The target is the SMI1 / KNR4 family protein from Corynebacterium durum.

Target sequence: MSSLTSRYYDTLLRHLSTKDRAAFLELPGAEEGDITQVLEAYPNAPVDVIELLRLRDGTPFELPILGWHNGDFWEGYSLNSCRDIIGNKSRESIIDFYGIDYIESEGDEIFDPRIDVTIPMFRRLFFAADTTFYQLYVDVDPAPGGTVGQVIRFAGDGDEWLVIAPSFADYLQQVIDAYGYP

Starting minibinder sequence: YREIAKRLHDVQIAIRLGENSNEEIEKELIDAAELFIKEKGGLKENQVEDVIIVIERLIILLKRL

Structure prediction before any mutation:
Amino acid sequence: MSSLTSRYYDTLLRHLSTKDRAAFLELPGAEEGDITQVLEAYPNAPVDVIELLRLRDGTPFELPILGWHNGDFWEGYSLNSCRDIIGNKSRESIIDFYGIDYIESEGDEIFDPRIDVTIPMFRRLFFAADTTFYQLYVDVDPAPGGTVGQVIRFAGDGDEWLVIAPSFADYLQQVIDAYGYP
Amino acid sequence: YREIAKRLHDVQIAIRLGENSNEEIEKELIDAAELFIKEKGGLKENQVEDVIIVIERLIILLKRL
Repeated sequence: MSSLTSRYYDTLLRHLSTKDRAAFLELPGAEEGDITQVLEAYPNAPVDVIELLRLRDGTPFELPILGWHNGDFWEGYSLNSCRDIIGNKSRESIIDFYGIDYIESEGDEIFDPRIDVTIPMFRRLFFAADTTFYQLYVDVDPAPGGTVGQVIRFAGDGDEWLVIAPSFADYLQQVIDAYGYP
Repeated sequence: YREIAKRLHDVQIAIRLGENSNEEIEKELIDAAELFIKEKGGLKENQVEDVIIVIERLIILLKRL
């Protein structure tokens, strides 16, 4: 287990309420067969994503263990299981869904230019979701200016598609920092 | 679709923060569901499915209050 994953786990356990910690500790880790299937579908999956899944094979929507800022509010996201990740078969791209005119009219503050809007969404590793319409992806097909492995946040109540970190490791360090135990 | 998503996200925030009465939160969830029923004919099939799942999840969270 990497030192980053270990620090996240220790920080998470201190951050969780007594009730949520107990529920979290009862969850199973991913089986090796399921990990293998994730790596077959996503050969560029970040090591830290795989290590998180080995520790716990996703969490239910009641138990967010990841997060990101939403204004002054810390938005909680649950970790998708291996089955959820593999089950993402969306052949639709961002441009298929919205159309080019809408994307251009909303501009770069809504549709980050580092995101290639032509890529079918199943090619991005969908690792986390909140209870409603917020989603986090690892993106290995960036547009020019982006990085392979960048983290995309989709905010569904505003059609917002932004790169929030240049890698999953960077994203996870920001989560550790937000939980307040650097 | 965005209005429905915004209303449902606001319900989640209200549940998580605990600043509203359960009755107030239930009213907001019902209002969002009614808007969804009125407008679902104009939504894509996957949008309809997503909203149903979200409403079910919010009901579960609300019952645990």

None of these binders has been made or tested, so every structure and binding effect is a prediction.

We begin with p.Val11Ile/Gln47Arg/Leu65Arg. Within the binder, these replacements sharply decrease the predicted affinity for the target. Beforehand, Gln47 in the binder's third helix only grazes target Phe97, and the other two residues make no lasting contact. Afterwards, the binder cannot be placed reliably on the target. The contacts don't explain so large a loss, and we keep the starting design.

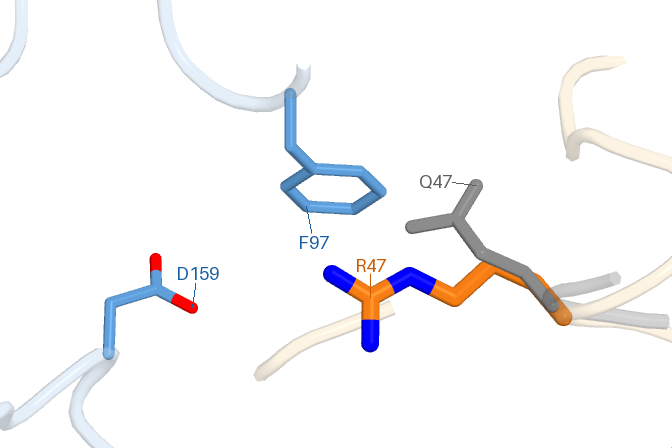
Binder replacement p.Gln47Arg is shown with target Phe97 and Asp159, the old side chain in gray, the new one in orange and the target's residues in blue. Dashes in these pictures mark polar contacts in a single prediction; the text counts only contacts that most of the models share.

Next comes p.Ala5Ile, in the first helix. All told, this variant is predicted to bind far more weakly than the starting design. Binder Ala5 rests against target Phe133 and Asp157, and with isoleucine there, no convincing complex forms. Isoleucine branches right beside the backbone, where this site may have little room. We set it aside.

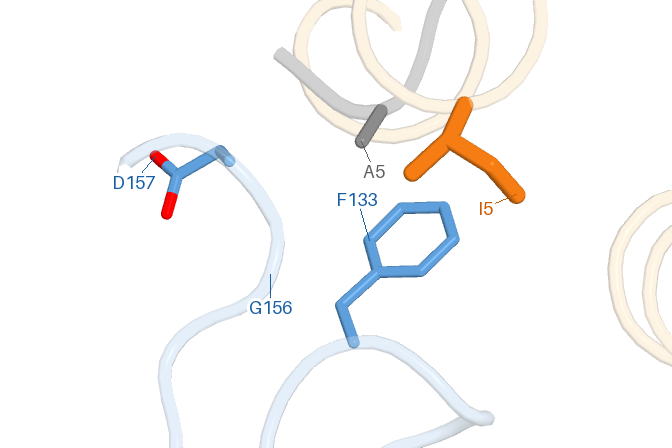
Here is p.Ala5Ile with target Phe133, Gly156 and Asp157.

The verdict on p.Leu8Glu/Val54Ile/Arg57Leu is greatly reduced binding in the prediction. In the starting design, binder Leu8 and Val54 both lie against target Phe133, while binder Arg57 touches target Phe61 and hydrogen-bonds to the backbone of target Thr131. Leucine cannot supply that bond, and glutamate brings charge to a greasy contact. Either could hurt, but the variant has no dependable bound structure to inspect. The starting design stays.

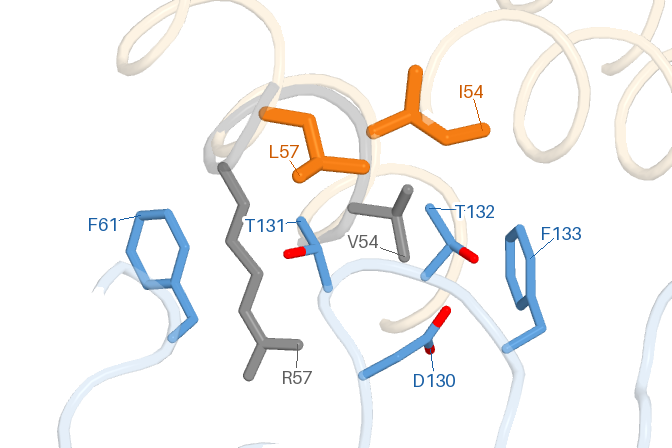
Replacements p.Val54Ile/Arg57Leu are overlaid on the earlier design's pose, with target Phe61, Thr131, Thr132 and Phe133.

Following p.Ala5Lys, the complex shows improved predicted binding. Binder Lys5 keeps alanine's contacts with target Phe133 and Asp157, and adds a hydrogen bond to the backbone of target Gly156 and a salt bridge to target Asp159. Its unbranched chain probably slips through to deliver a positive charge to this acidic patch. That seems to outweigh some packing lost elsewhere, including binder Lys44 against target Phe97. This becomes the best design so far.

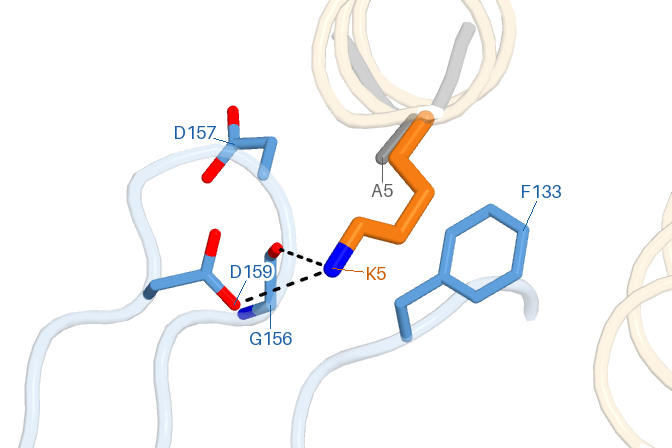
Here is p.Ala5Lys with target Phe133, Gly156, Asp157 and Asp159.

Within that binder, p.Lys5Tyr/Gln47Tyr/Arg64Leu decreases the computed affinity. Binder Tyr5 covers the same target residues as lysine but gives up the hydrogen bond and salt bridge. Binder Leu64 likewise loses arginine's salt bridge to target Glu62. Binder Tyr47 does settle against target Phe97, but the extra packing apparently cannot repay the lost polar interactions. We carry none of these forward.

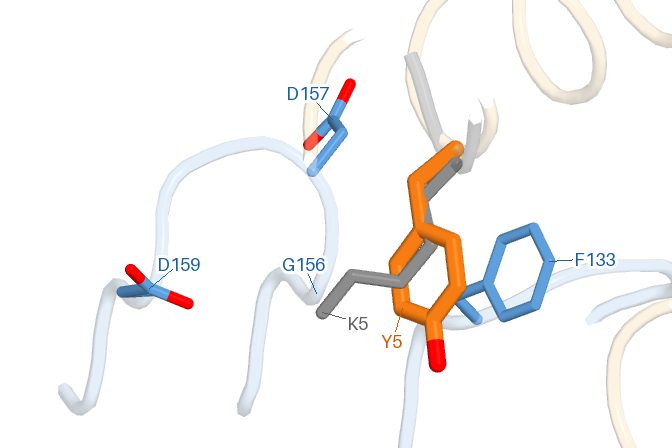
The p.Lys5Tyr replacement appears with target Phe133, Gly156, Asp157 and Asp159.

Now consider p.Tyr1Phe/Gln12Leu/Arg16Gln. All told, this variant is expected to bind more strongly than the best design so far. In the first helix, binder Leu12 gives up glutamine's hydrogen bonds to target Asp130 and Thr131, yet still nestles against target Thr131 and Thr132. Binder position 16 trades a hydrogen bond to target Thr131 for contact with target Phe73, and binder Phe1 has no steady partner.

Polar groups must shed water to bind, so nonpolar packing may be the better bargain here, although we cannot credit any one replacement. All three join Lys5 in the best design so far.

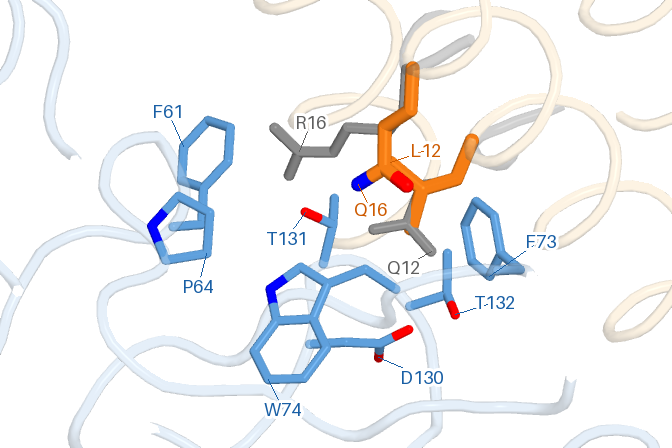
Replacements p.Gln12Leu/Arg16Gln appear with target Phe73, Asp130, Thr131 and Thr132.

For p.Lys5Ile/His9Val/Arg57Tyr, the computed verdict is much reduced binding, and no trustworthy placement emerges. The variant removes the lysine that pairs with target Asp159, the histidine that leans on target Tyr134, and the arginine that bonds to target Thr131. Isoleucine at binder position 5 was already damaging alone, which makes it a suspect without clearing the others. The best design so far stands.

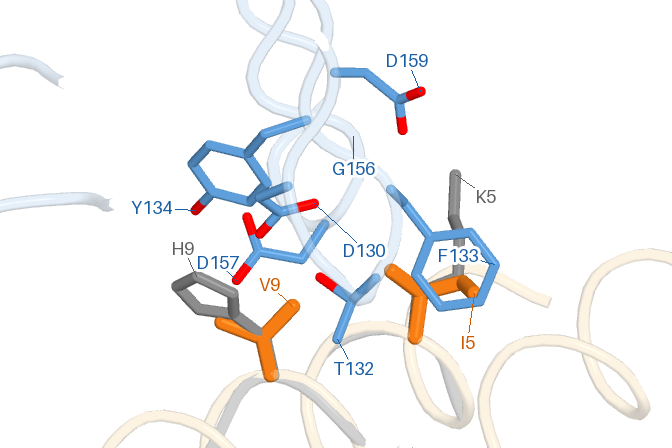
Replacements p.Lys5Ile/His9Val are overlaid on the earlier design's pose, with target Phe133, Tyr134, Asp157 and Asp159.

Following p.Leu12Ala/Val54Ile/Leu58Lys, modelled binding is severely impaired, and the complex has no well-defined arrangement. Alanine would shorten the binder's reach to target Thr131 and Thr132, and isoleucine could crowd target Thr132 and Phe133. Lysine puts a charge where binder Leu58 just brushes target Thr131. We can't separate these possibilities, and we drop the variant.

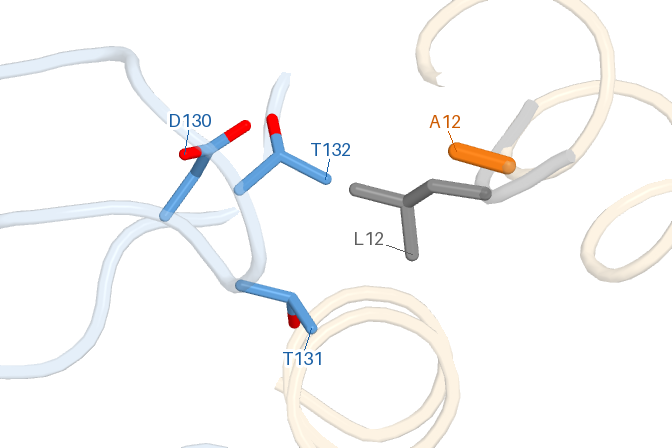
The p.Leu12Ala replacement is overlaid on the earlier design's pose, with target Asp130, Thr131 and Thr132.

Within the binder's second helix, p.Glu28Met leaves predicted affinity essentially unaltered. Neither glutamate nor methionine holds a contact with the target, which probably explains the indifference. Elsewhere, binder His9 picks up target Thr132 while binder Lys5 lets go of target Asp157. We keep the glutamate.

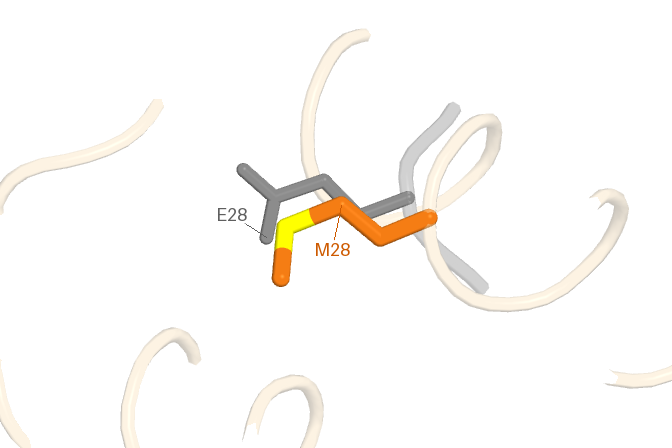
Here is p.Glu28Met, with no target residue near enough to draw.

We turn to p.Ile53Glu, in the third helix. All told, this variant is predicted to bind about as well as the best design so far. Neither side chain engages the target steadily, so the new charge can presumably stay in water. Binder Val51 loses target Phe133, and at target Thr131, binder Arg57 loses its hydrogen bond while binder Leu58 gains packing. That hydrogen bond therefore seems dispensable here. We retain the isoleucine.

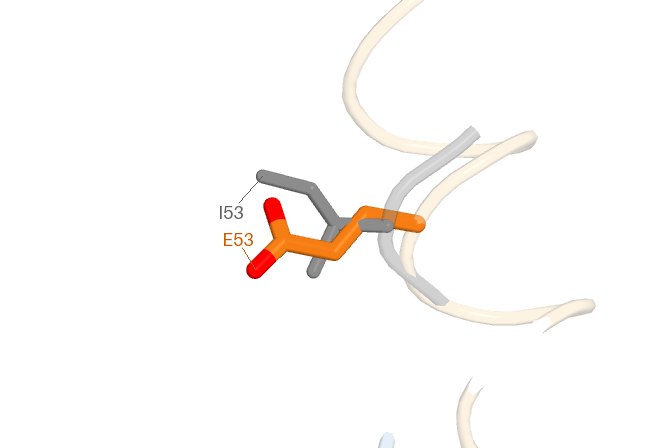
The p.Ile53Glu replacement is shown with no target residue close enough to include.

The verdict on p.Leu8Phe/Leu58Glu/Leu61Tyr is a steep fall in predicted binding, with no credible bound structure. Binder Leu8 meets target Phe133, and binder Leu61 meets target Phe61 and Thr131. Rigid rings may not fit where those leucines do, and glutamate at binder position 58 adds negative charge near an already acidic target. The blame cannot be divided, and all three leucines stay.

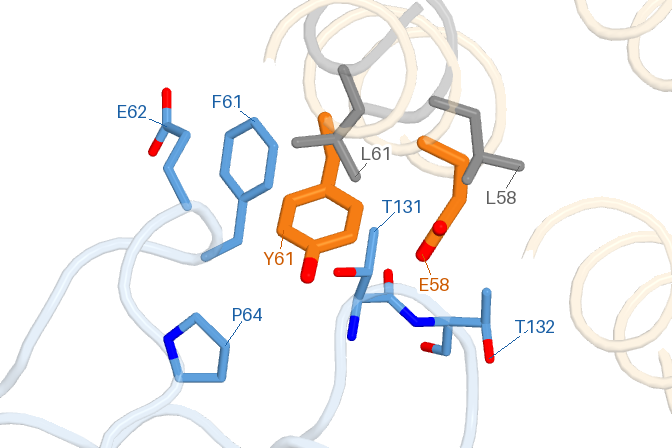
Replacements p.Leu58Glu/Leu61Tyr are overlaid on the earlier design's pose, with target Phe61, Glu62, Thr131 and Thr132.

Following p.Val54Glu, the complex shows greatly impaired binding in the calculation. Binder Glu54 still lies against target Thr132 and Phe133, as valine does, but probably pays heavily to bury its charge. Other contacts shift too: binder Ile53 and Arg57 gain target Phe133, while binder Lys5 loses its hold on target Phe133 and Gly156. Notice that glutamate is tolerated just one binder position earlier, outside the interface. We keep the valine.

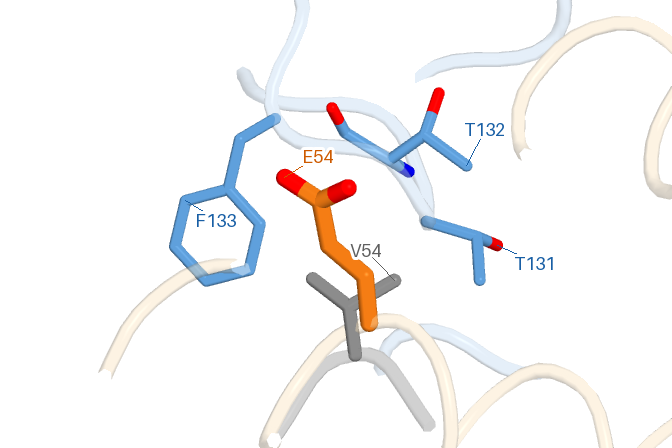
Here is p.Val54Glu with target Thr131, Thr132 and Phe133.

Within the first helix, p.His9Tyr does not appreciably alter the binder's expected affinity. Tyrosine preserves the contact with target Tyr134 and adds a hydrogen bond to target Glu75. That bond may do little more than replace bonds to water, so an added contact need not be a gain. Histidine stays.

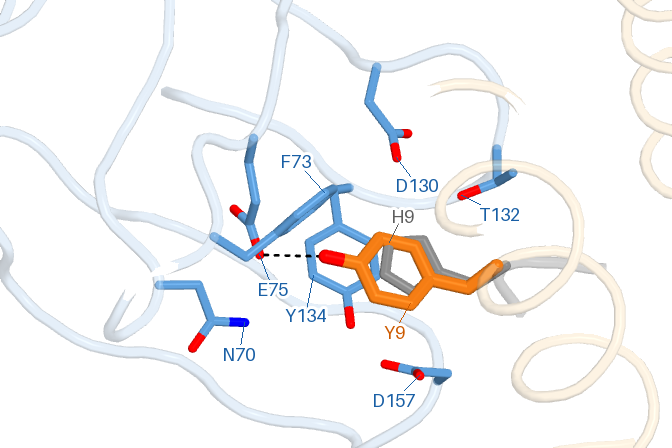
The p.His9Tyr replacement appears with target Phe73, Glu75 and Tyr134.

Next door is p.Leu8Tyr. All told, this variant is predicted to bind far more weakly. Binder Leu8 sits against target Phe133, and with tyrosine the binder finds no reliable seat. The earlier variant carrying phenylalanine here also fared badly, so this spot may be too tight for an aromatic ring. We keep the leucine.

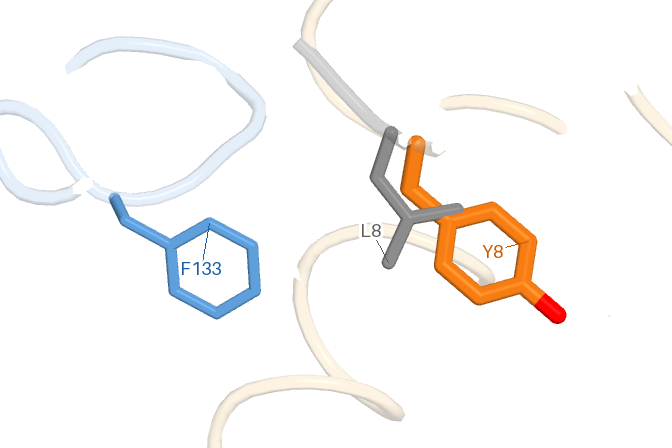
The p.Leu8Tyr replacement is overlaid on the earlier design's pose, with target Phe133.

The predicted verdict on p.Arg2His/Lys5Asn/Arg64Lys is reduced binding. Binder His2 hydrogen-bonds to target Asp159, and binder Asn5 keeps the bond to the backbone of target Gly156. But both positions lose their salt bridges to Asp159, and arginine's bond to target Tyr102 goes too. Binder position 64 switches its salt bridge from target Asp20 to Glu62. Lost positive charge around Asp159 is a plausible cause, though it isn't isolated. The best design so far is unchanged.

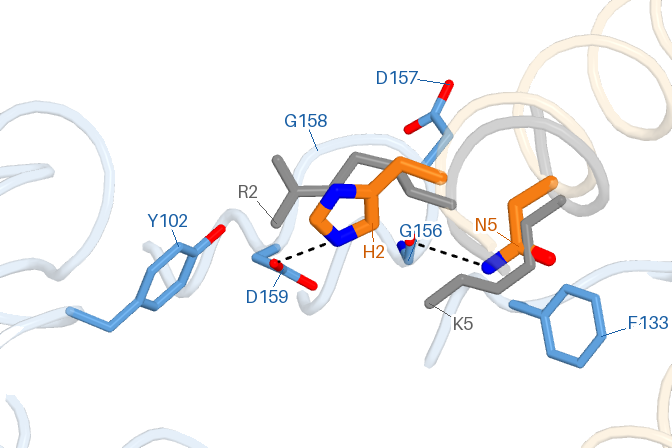
Replacements p.Arg2His/Lys5Asn appear with target Tyr102, Phe133, Gly156 and Asp159.

Following p.Leu17Tyr, modelled binding is about the same. Binder Tyr17, in the first helix, keeps leucine's contact with target Phe73 and adds a hydrogen bond to the backbone of target Trp74. Meanwhile, binder Gln16 loses touch with Phe73, so gain and loss may cancel. We leave the leucine in place.

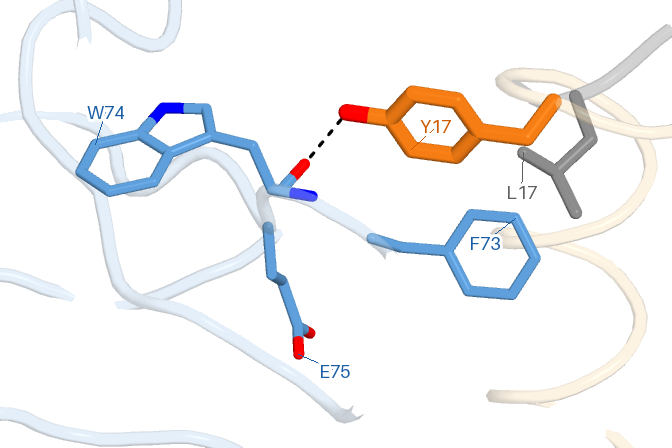
Here is p.Leu17Tyr with target Phe73, Trp74 and Glu75.

The best design overall, then, is p.Tyr1Phe/Ala5Lys/Gln12Leu/Arg16Gln. It is predicted to bind far better than the starting design, and its interface is modelled with confidence.

Final sequence: FREIKKRLHDVLIAIQLGENSNEEIEKELIDAAELFIKEKGGLKENQVEDVIIVIERLIILLKRL

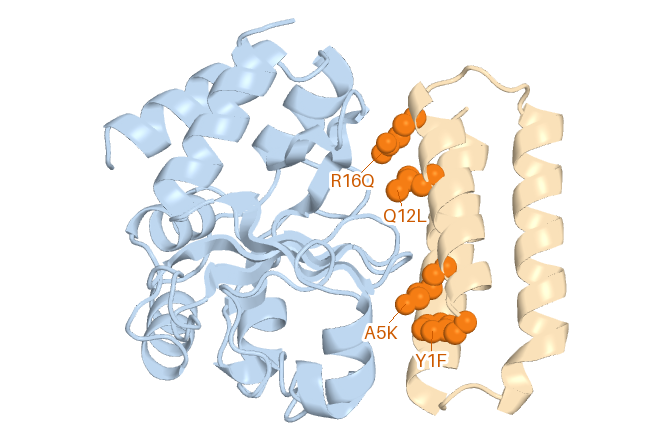
The whole final complex shows the target in pale blue, the binder in pale orange and the side chains that differ from the start as orange spheres.

So what does this target want from a binder? The predictions favor an interface carried by the first and third helices, with positive charge facing the target's acidic patches. Binder Arg2 and Lys5 both pair with target Asp159, and lysine is the only replacement to improve predicted binding by itself. Binder Arg64 offers a similar charge near target Asp20 and Glu62.

Around target Phe133, they favor modest aliphatic side chains, especially binder Leu8 and Val54, with Val51 alongside. Binder Leu12 covers target Thr131 and Thr132, and binder Ile13, Gln16 and Leu17 gather around target Phe73, though the support for Leu12 and Gln16 comes from a combined change. Binder Arg57, Ile60 and Leu61 supply the packing against target Phe61.

The predictions argue against isoleucine at binder position 5, an aromatic ring at 8, a negative charge at 54, and giving up the salt bridges to target Asp159. They show little to gain from the replacements tried outside the interface at binder positions 28 and 53, or from tyrosine's extra hydrogen bond at 9 or 17.